Designing a minibinder against a bacterial DUF559 domain-containing protein

Our target was a bacterial DUF559 domain-containing protein, with this sequence: MKEVDKSTLRQRAKQLRQQSTDAEKHLWYYLRAKRLGYKFKRQVPIGTYIVDFVCLEKRLIIELDGGQHLESKKYDIARTTWLNAHGFKVLRFWNHDVLQQTTSVLEVIMQGLTEPNIENKCGIS

The binder started as: MTRYRLTLRADGIEASTIVEVFEKADGRYIAYYSNELPLMQFGPQPSKLQVGPSEEAALRRLRRRLRALRRRYPNLEIEIERLN

A model of the two together, with the target as the first chain:
């Protein structure tokens, strides 16, 4: 019966990987082919990091998070800090929000695509 | 769009992020923060995107969800301060 423990761990890892893949596939359907009016790319190296989705024209990065995996937390802090310092805006969504609140996620993304950068903040109203 | 500073404080630890609040196409409001990483010091974030019928309602729902962090930090203070 010890194989139940190993099988359970493998099932949990597969489930986490599948949820991440599902959310990425789901969101890509809406981002691809300039469906929001801007070109997005997937799994793009920027600096030393590989980002889930990016619109280079608007310097907007989108990242999906499927679990609260603490071992990646410090890497994510350094990564986001570096990306922000290099002019990228990073939007992070939980996988379940991408799947369950798709229209709201897309509206947040559209807001990020149309919001001016730091220099243009004074003219927002 | 209205921007707010969300600050969490407990046990000598303080961390902040920016919450953006804006109107959806259907007339409801989204409250969302993109950078949860500073707040992860207090544990996994229970929610980073809330929808309500007004700006105030969306923010109130966000604050209420963050109260779940009080399981680990019973004295957690949650402050939301308008920036613009």
């Amino acid at each position: 019966m010890k194989e139940v423990d190993k099988s359970t761990l493998r099932q949990r890892a597969k489930q986490l990987r599948q949820q991440s893949t599902d959310a990425e596939k789901h969101l890509w359907y809406y981002l691809r082919a300039k469906r929001l009016g801007y070109k997005f790319k997937r799994q793009v190296p920027i600096g030393t990091y590989i980002v889930d989705f990016v619109c280079l024209e608007k310097r907007l990065i989108i990242e999906l998070d499927g679990g609260q995996h603490l071992e990646s937390k410090k890497y994510d802090i350094a990564r986001t800090t570096w990306l922000n310092a290099h002019g990228f805006k990073v939007l992070r969504f939980w996988n379940h929000d991408v799947l369950q609140q798709t229209t709201s996620v897309l509206e947040v993304i559209m807001q990020g695509l149309t919001e001016p950068n730091i220099e243009n903040k004074c003219g927002i109203s | 769009m209205t921007r707010y500073r969300l600050t969490l404080r407990a046990d000598g630890i303080e961390a902040s992020t920016i919450v953006e609040v804006f109107e959806k196409a259907d007339g409801r409001y989204i409250a969302y923060y993109s950078n949860e990483l500073p707040l992860m010091q207090f544990g996994p974030q229970p929610s980073k995107l809330q929808v309500g019928p007004s700006e105030e309602a969306a923010l109130r729902r966000l604050r209420r969800r963050l109260r779940a962090l009080r399981r680990r930090y019973p004295n957690l203070e949650i402050e939301i301060e308008r920036l613009n």

All structures and binding outcomes here were computed predictions, not measurements.

We began with Q45L, in a binder loop where the glutamine only grazed the target's W94. The predicted effect was positive, and this design became the reference, the one to beat. The leucine rested against W94, its backbone hydrogen-bonded to target Q68, and binder M40 also reached Q68. The gain may have come from a better seating of the loop as a whole.

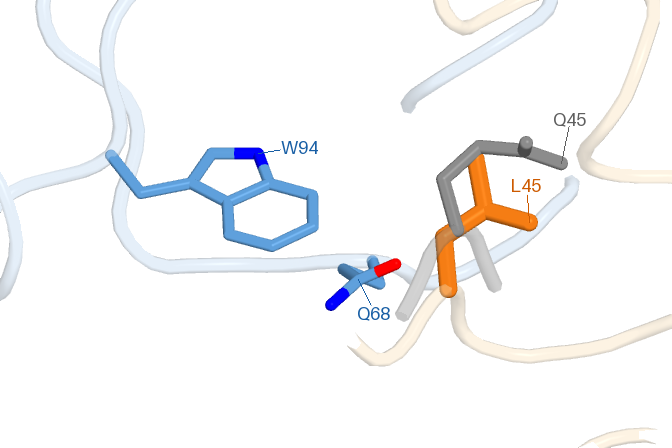
Q45L, with the old side chain in gray, the new one in orange, and target Q68 and W94 in blue. In every panel, a dashed line is a polar contact in that particular model; a bond that most other predictions lack is treated as absent in the text.

Round two tried S47A in the same loop, where the serine also just brushed target W94. Computed binding was essentially unchanged, so the serine stayed. Alanine made the same faint contact, suggesting that the hydroxyl contributed little here. The salt bridge from binder E36 to target R92 disappeared without an evident cost.

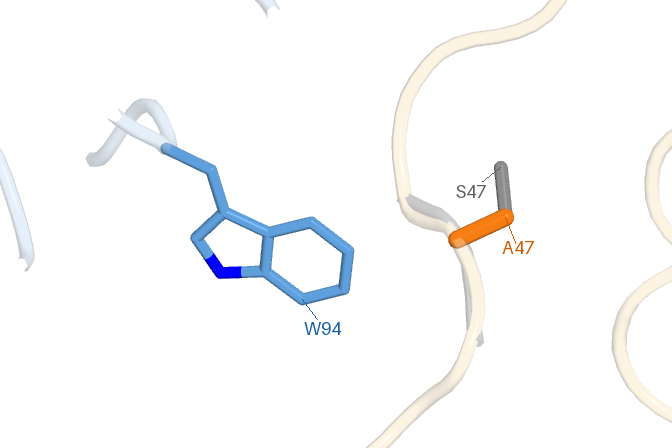
S47A beside target W94.

Next came L45N+K48G. Binder L45 touched target Q68 and W94, while K48, another loop residue, lay against W94 and hydrogen-bonded to the backbone of target R92, near that arginine's positive charge. The pair was predicted to bind about as well as the reference and was not kept. N45 barely reached W94 and G48 had no lasting contact. New hydrogen bonds, from binder K24 to target T103 and binder S47 to target D97, may have compensated.

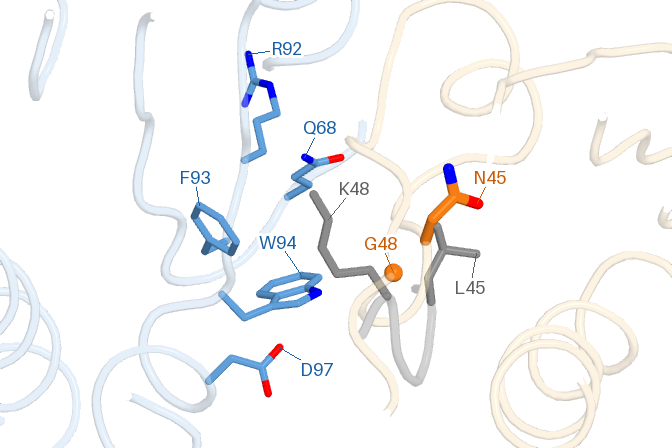
L45N+K48G with target Q68, R92, F93, W94 and D97.

Round four took K48G alone, removing the lysine that met target R92 and W94. Again the predicted effect was neutral, and the reference stood. Glycine gave up those contacts, while binder L37 picked up target T80. Perhaps the lysine's useful contacts had been roughly cancelled by repulsion from R92.

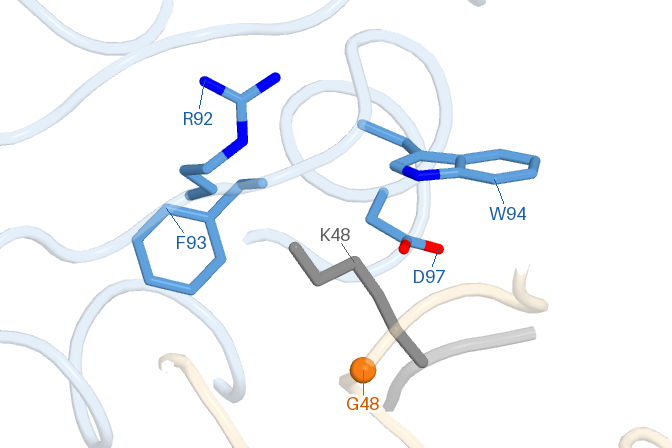
K48G with target R92, F93, W94 and D97.

In round five, A25K+L49A changed a loop alanine whose backbone bonded to target E107, and a strand leucine that sat against target S104 and V105 and made a backbone bond to Q101. Computed binding fell sharply, and the pair was dropped. The binder could no longer be placed reliably on the target. Losing the leucine's nonpolar bulk against the target helix was a plausible cause, but neither mutation was tested alone.

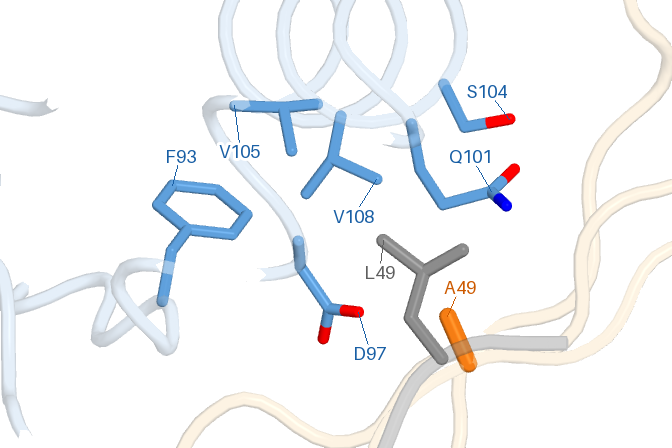
L49A with target F93, D97, Q101, S104, V105 and V108.

Round six returned to the leucine touching target Q68 and W94, with L45T. This design was predicted to bind much worse. Threonine only skimmed both residues, and binder M40 lost Q68 too. Since asparagine had been tolerated alongside K48G, lost leucine contacts seemed an incomplete explanation. Threonine's branching close to the backbone may have suited this loop poorly.

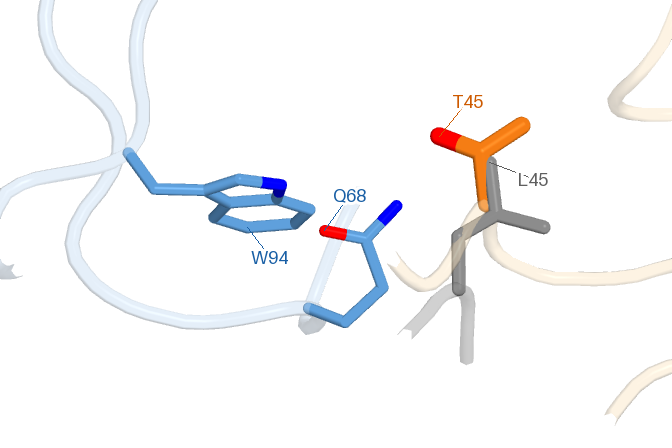
L45T beside target Q68 and W94.

Then came K24S+S34D. The strand lysine had a hydrogen bond to target S104 and a salt bridge to E107; the loop serine bonded to the target backbone at V90 and R92 and touched L91. The predicted effect was strongly negative. S24 still touched E107 and D34 still bonded to R92, but their other links vanished and the binder shifted. Either the lost charge pair or a carboxylate placed near backbone carbonyls could have been responsible.

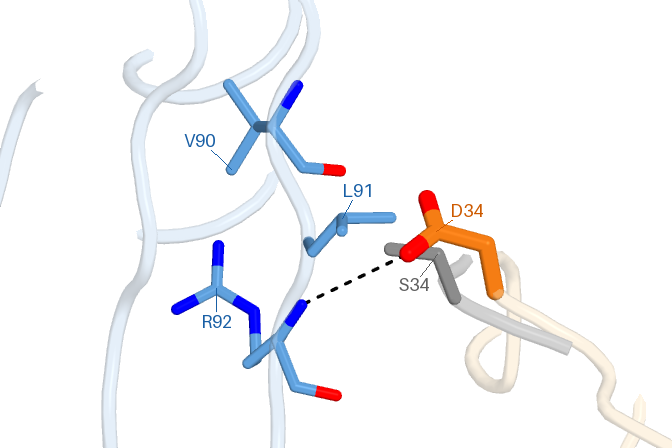
S34D with target V90, L91 and R92.

Round eight, P46M, replaced a loop proline in marginal contact with target W94. The result was expected to be a weaker binder. Methionine hardly reached target W94 and H96, while binder L45 lost its hold on target Q68 and W94, and binder M40 left Q68. Proline's rigid ring had probably helped position its neighbours.

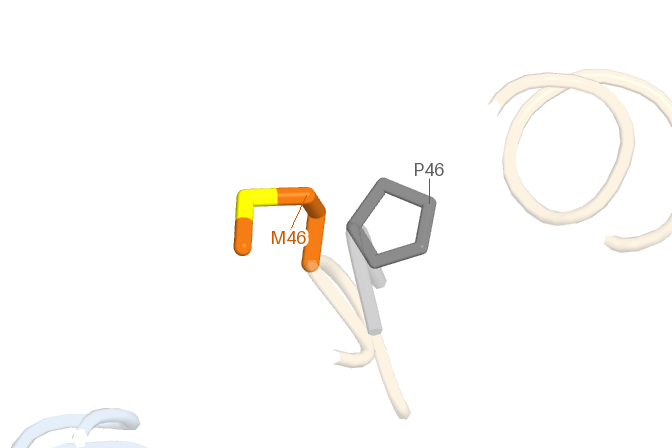
P46M, with no target residue near enough to be drawn.

With G43D, round nine changed a loop glycine that had no persistent contact with the target. Computed binding went down. The aspartate just grazed target Q68, and binder Y32 lost contact with target L91. These contacts did not clearly explain the result, though the loop may have needed glycine's backbone freedom.

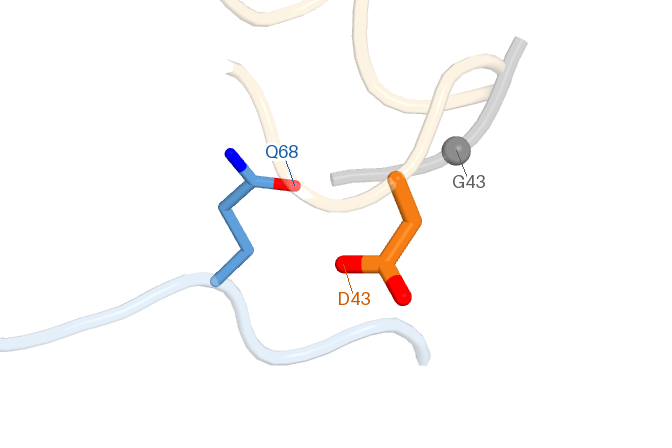
G43D near target Q68.

Round ten moved to the binder's first helix with M40S, where methionine leaned on target Q68. The predicted effect was negative. Serine made only a glancing contact with target K73, and the backbone bond from binder L45 to Q68 was lost. A small polar side chain apparently could not fill this space.

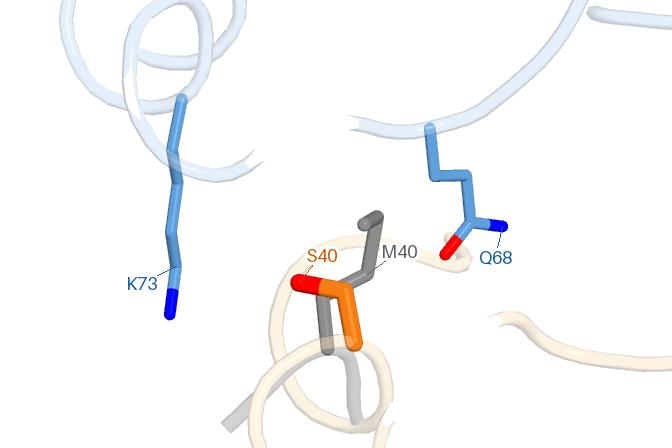
M40S with target Q68 and K73.

Round eleven combined two strand mutations, R3E+Y32F. Binder R3 formed a salt bridge with target E115, while Y32 nestled against target L91, F93 and V108 and hydrogen-bonded to the R92 backbone. The pair was predicted to bind far worse. E3 had no stable partner, and F32 kept only F93 and V108. Reversing a charge near an acidic residue and removing the tyrosine hydroxyl were both plausible costs, which this round could not separate.

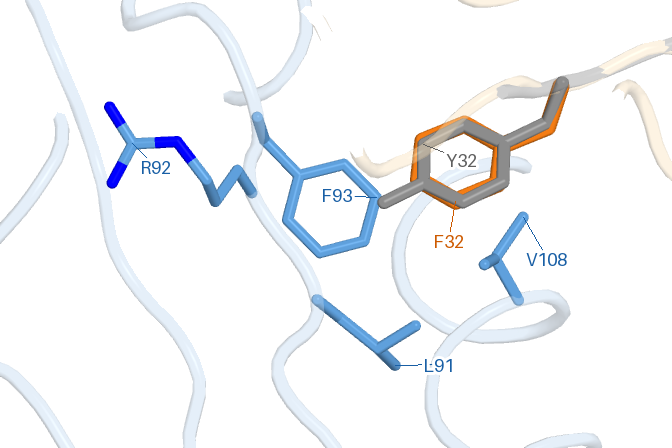
Y32F with target L91, R92, F93 and V108.

In round twelve, E36T replaced a loop glutamate that paired with target R92 but also sat near the negatively charged target D65. Computed binding dropped steeply. Threonine made no consistent contact. The lost salt bridge was an obvious suspect, yet it had disappeared harmlessly in round two, so a poor fit of threonine itself may have mattered more.

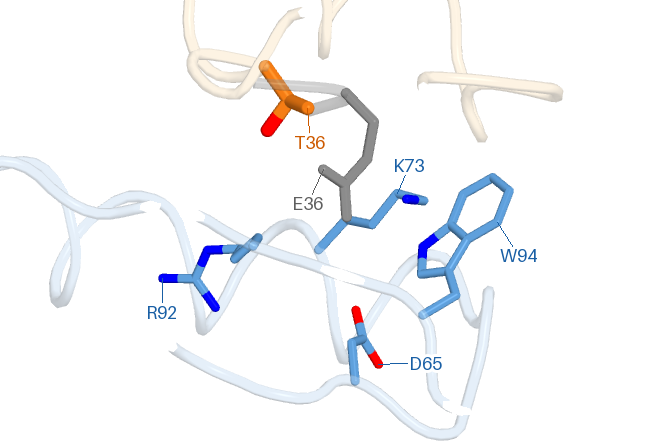
E36T with target D65, K73, R92 and W94.

Round thirteen tried Y32R, at the tyrosine lying against target L91, F93 and V108 and bonded to the R92 backbone. This was expected to be a much weaker binder, leaving the Q45L design as the reference. No trustworthy arrangement of the complex emerged. A flexible, charged side chain was probably a poor substitute for an aromatic ring on such a hydrophobic patch.

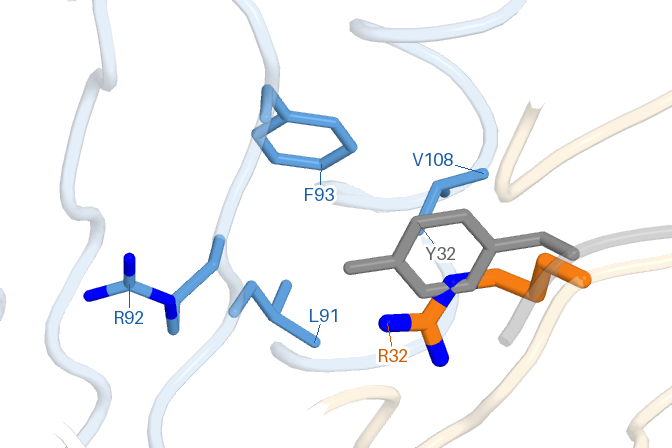
Y32R with target L91, R92, F93 and V108.

Next, S34Q lengthened the loop residue that touched target L91 and bonded to the backbone of V90 and R92. The predicted effect was large and negative. Glutamine contacted V90 and L91 but lost the R92 bond. Despite new contacts elsewhere, binder K24 and A25 lost their polar links to the target helix carrying S104 and E107. The longer side chain may have nudged the binder out of position.

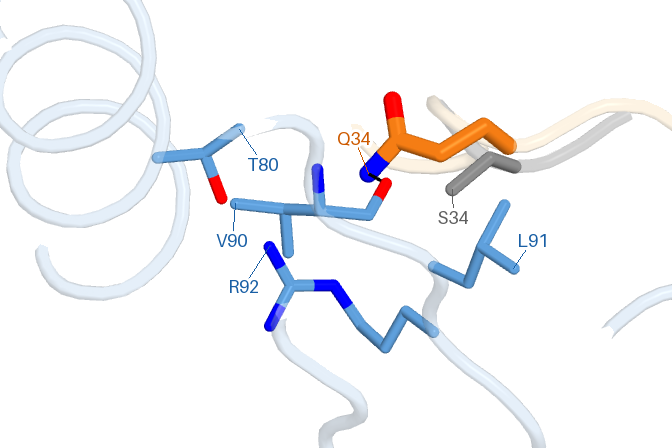
S34Q with target T80, V90, L91 and R92.

Round fifteen was E36A+L37A. The glutamate paired with target R92 near D65, and the leucine, in the binder's first helix, lay against target D76 and I77. Computed binding went up, and both mutations joined the reference. A36 now touched target W94, and A37 retained I77. Binder P46 gained a backbone bond to W94 and binder S47 bonded to target D97 and Q101, although binder L45 left W94. Smaller side chains, with less repulsion from D65, may have let the loop settle differently. Neither alanine could be credited alone, but the salt bridge was evidently dispensable here.

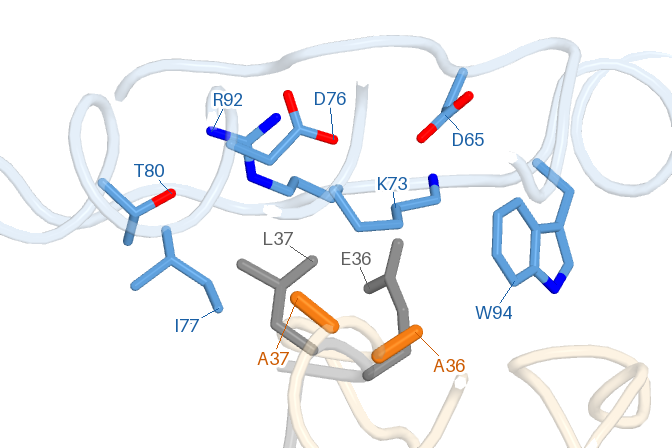
E36A+L37A with target D65, D76, I77, R92 and W94 among the surrounding residues.

Round sixteen tried M40I, at the helix methionine resting on target Q68. The design was predicted to bind better and became the reference. Isoleucine kept Q68 and added target L70 and K73, while binder Q41 gained a hydrogen bond to K73. Together with the serine result, this suggested a preference for nonpolar bulk, with isoleucine's compact shape fitting better than methionine's flexible chain.

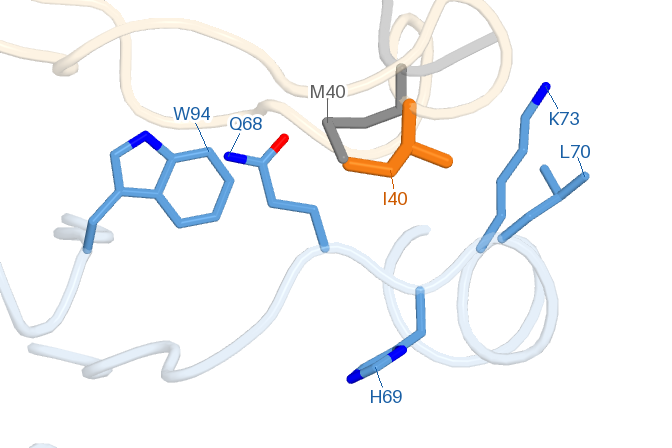
M40I with target Q68, H69, L70, K73 and W94.

K24H then revisited the strand lysine bonded to target S104 and paired with E107. Computed binding went down, so lysine was retained. Histidine still touched E107 but made neither polar interaction, and binder A25 lost its backbone bond to E107. Being shorter and mostly uncharged, histidine likely lacked both the reach and the attraction.

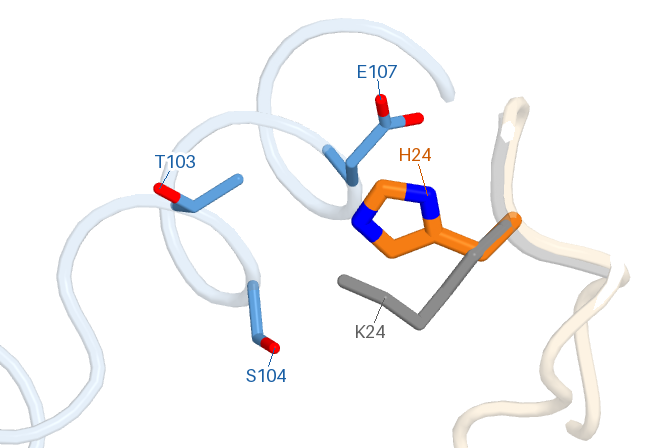
K24H with target T103, S104 and E107.

Round eighteen tested L45F+V51L. The loop leucine had a backbone bond to target Q68, and the strand valine lightly brushed target Q101 and S104. The pair was predicted to bind much worse and was set aside. F45 kept the bond and pressed against Q68, while L51 had no lasting contact. Farther away, binder K24 and A25 lost their polar links to target E107. Extra bulk at either position may have tilted the binder.

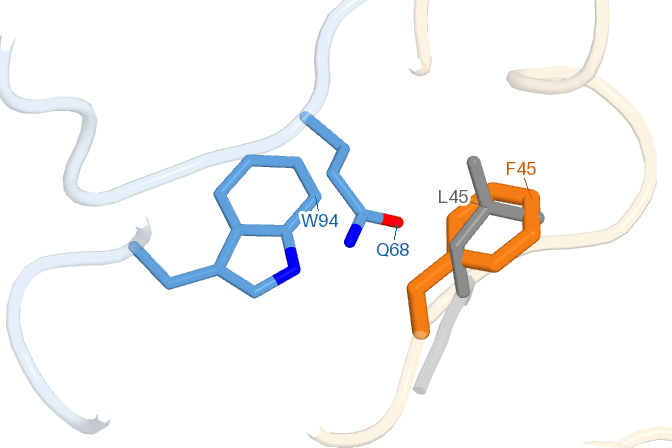
L45F beside target Q68 and W94.

The best design overall therefore came from round sixteen. It carried E36A+L37A+M40I+Q45L and was predicted to bind far better than the start, with a confidently modelled interface.

Its sequence was: MTRYRLTLRADGIEASTIVEVFEKADGRYIAYYSNAAPLIQFGPLPSKLQVGPSEEAALRRLRRRLRALRRRYPNLEIEIERLN

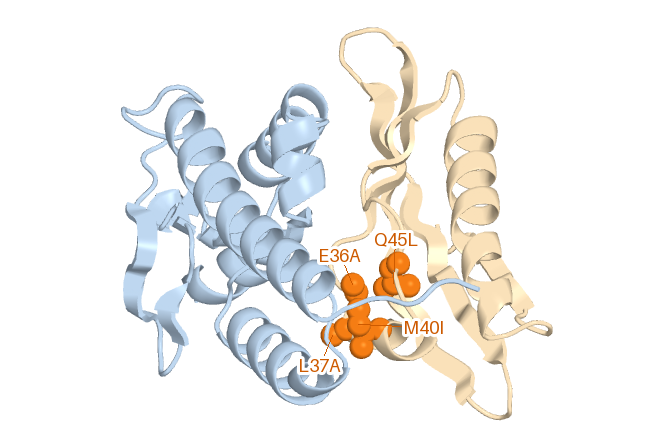
The final complex, with the target in pale blue, the binder in pale orange, and the side chains changed from the start as orange spheres.

So what did this target want from a binder? At the centre, the predictions favored tyrosine at binder position 32, with its ring on target L91, F93 and V108 and a hydrogen bond to the R92 backbone. Beside it, they favored a small serine at 34, bonding to the same target strand. Along the target helix, they favored a long, positive lysine at 24 for target S104 and E107, with binder F22, I30 and L49 supplying nonpolar contacts nearby.

On the other side, the predictions favored alanines at binder positions 36 and 37, taken together, and a compact hydrophobic isoleucine at 40 against target Q68, L70 and K73. In the binder loop that followed, they supported glycine at 43, leucine at 45 and proline at 46, probably for the shape these gave it. The side chains of binder S47 and K48 were dispensable when tested, although both made more contacts in the final model.

The changes to avoid, by these predictions, were arginine at binder position 32, glutamine at 34, histidine at 24, serine at 40, and threonine at 36 or 45. More tentatively, because they came in pairs, the results argued against shrinking binder L49, reversing the charge at 3, or adding bulk at 45 and 51. Several designs with lower computed binding had lost links to target E107 far from the mutation, so a new local contact was best judged by what happened across the whole interface.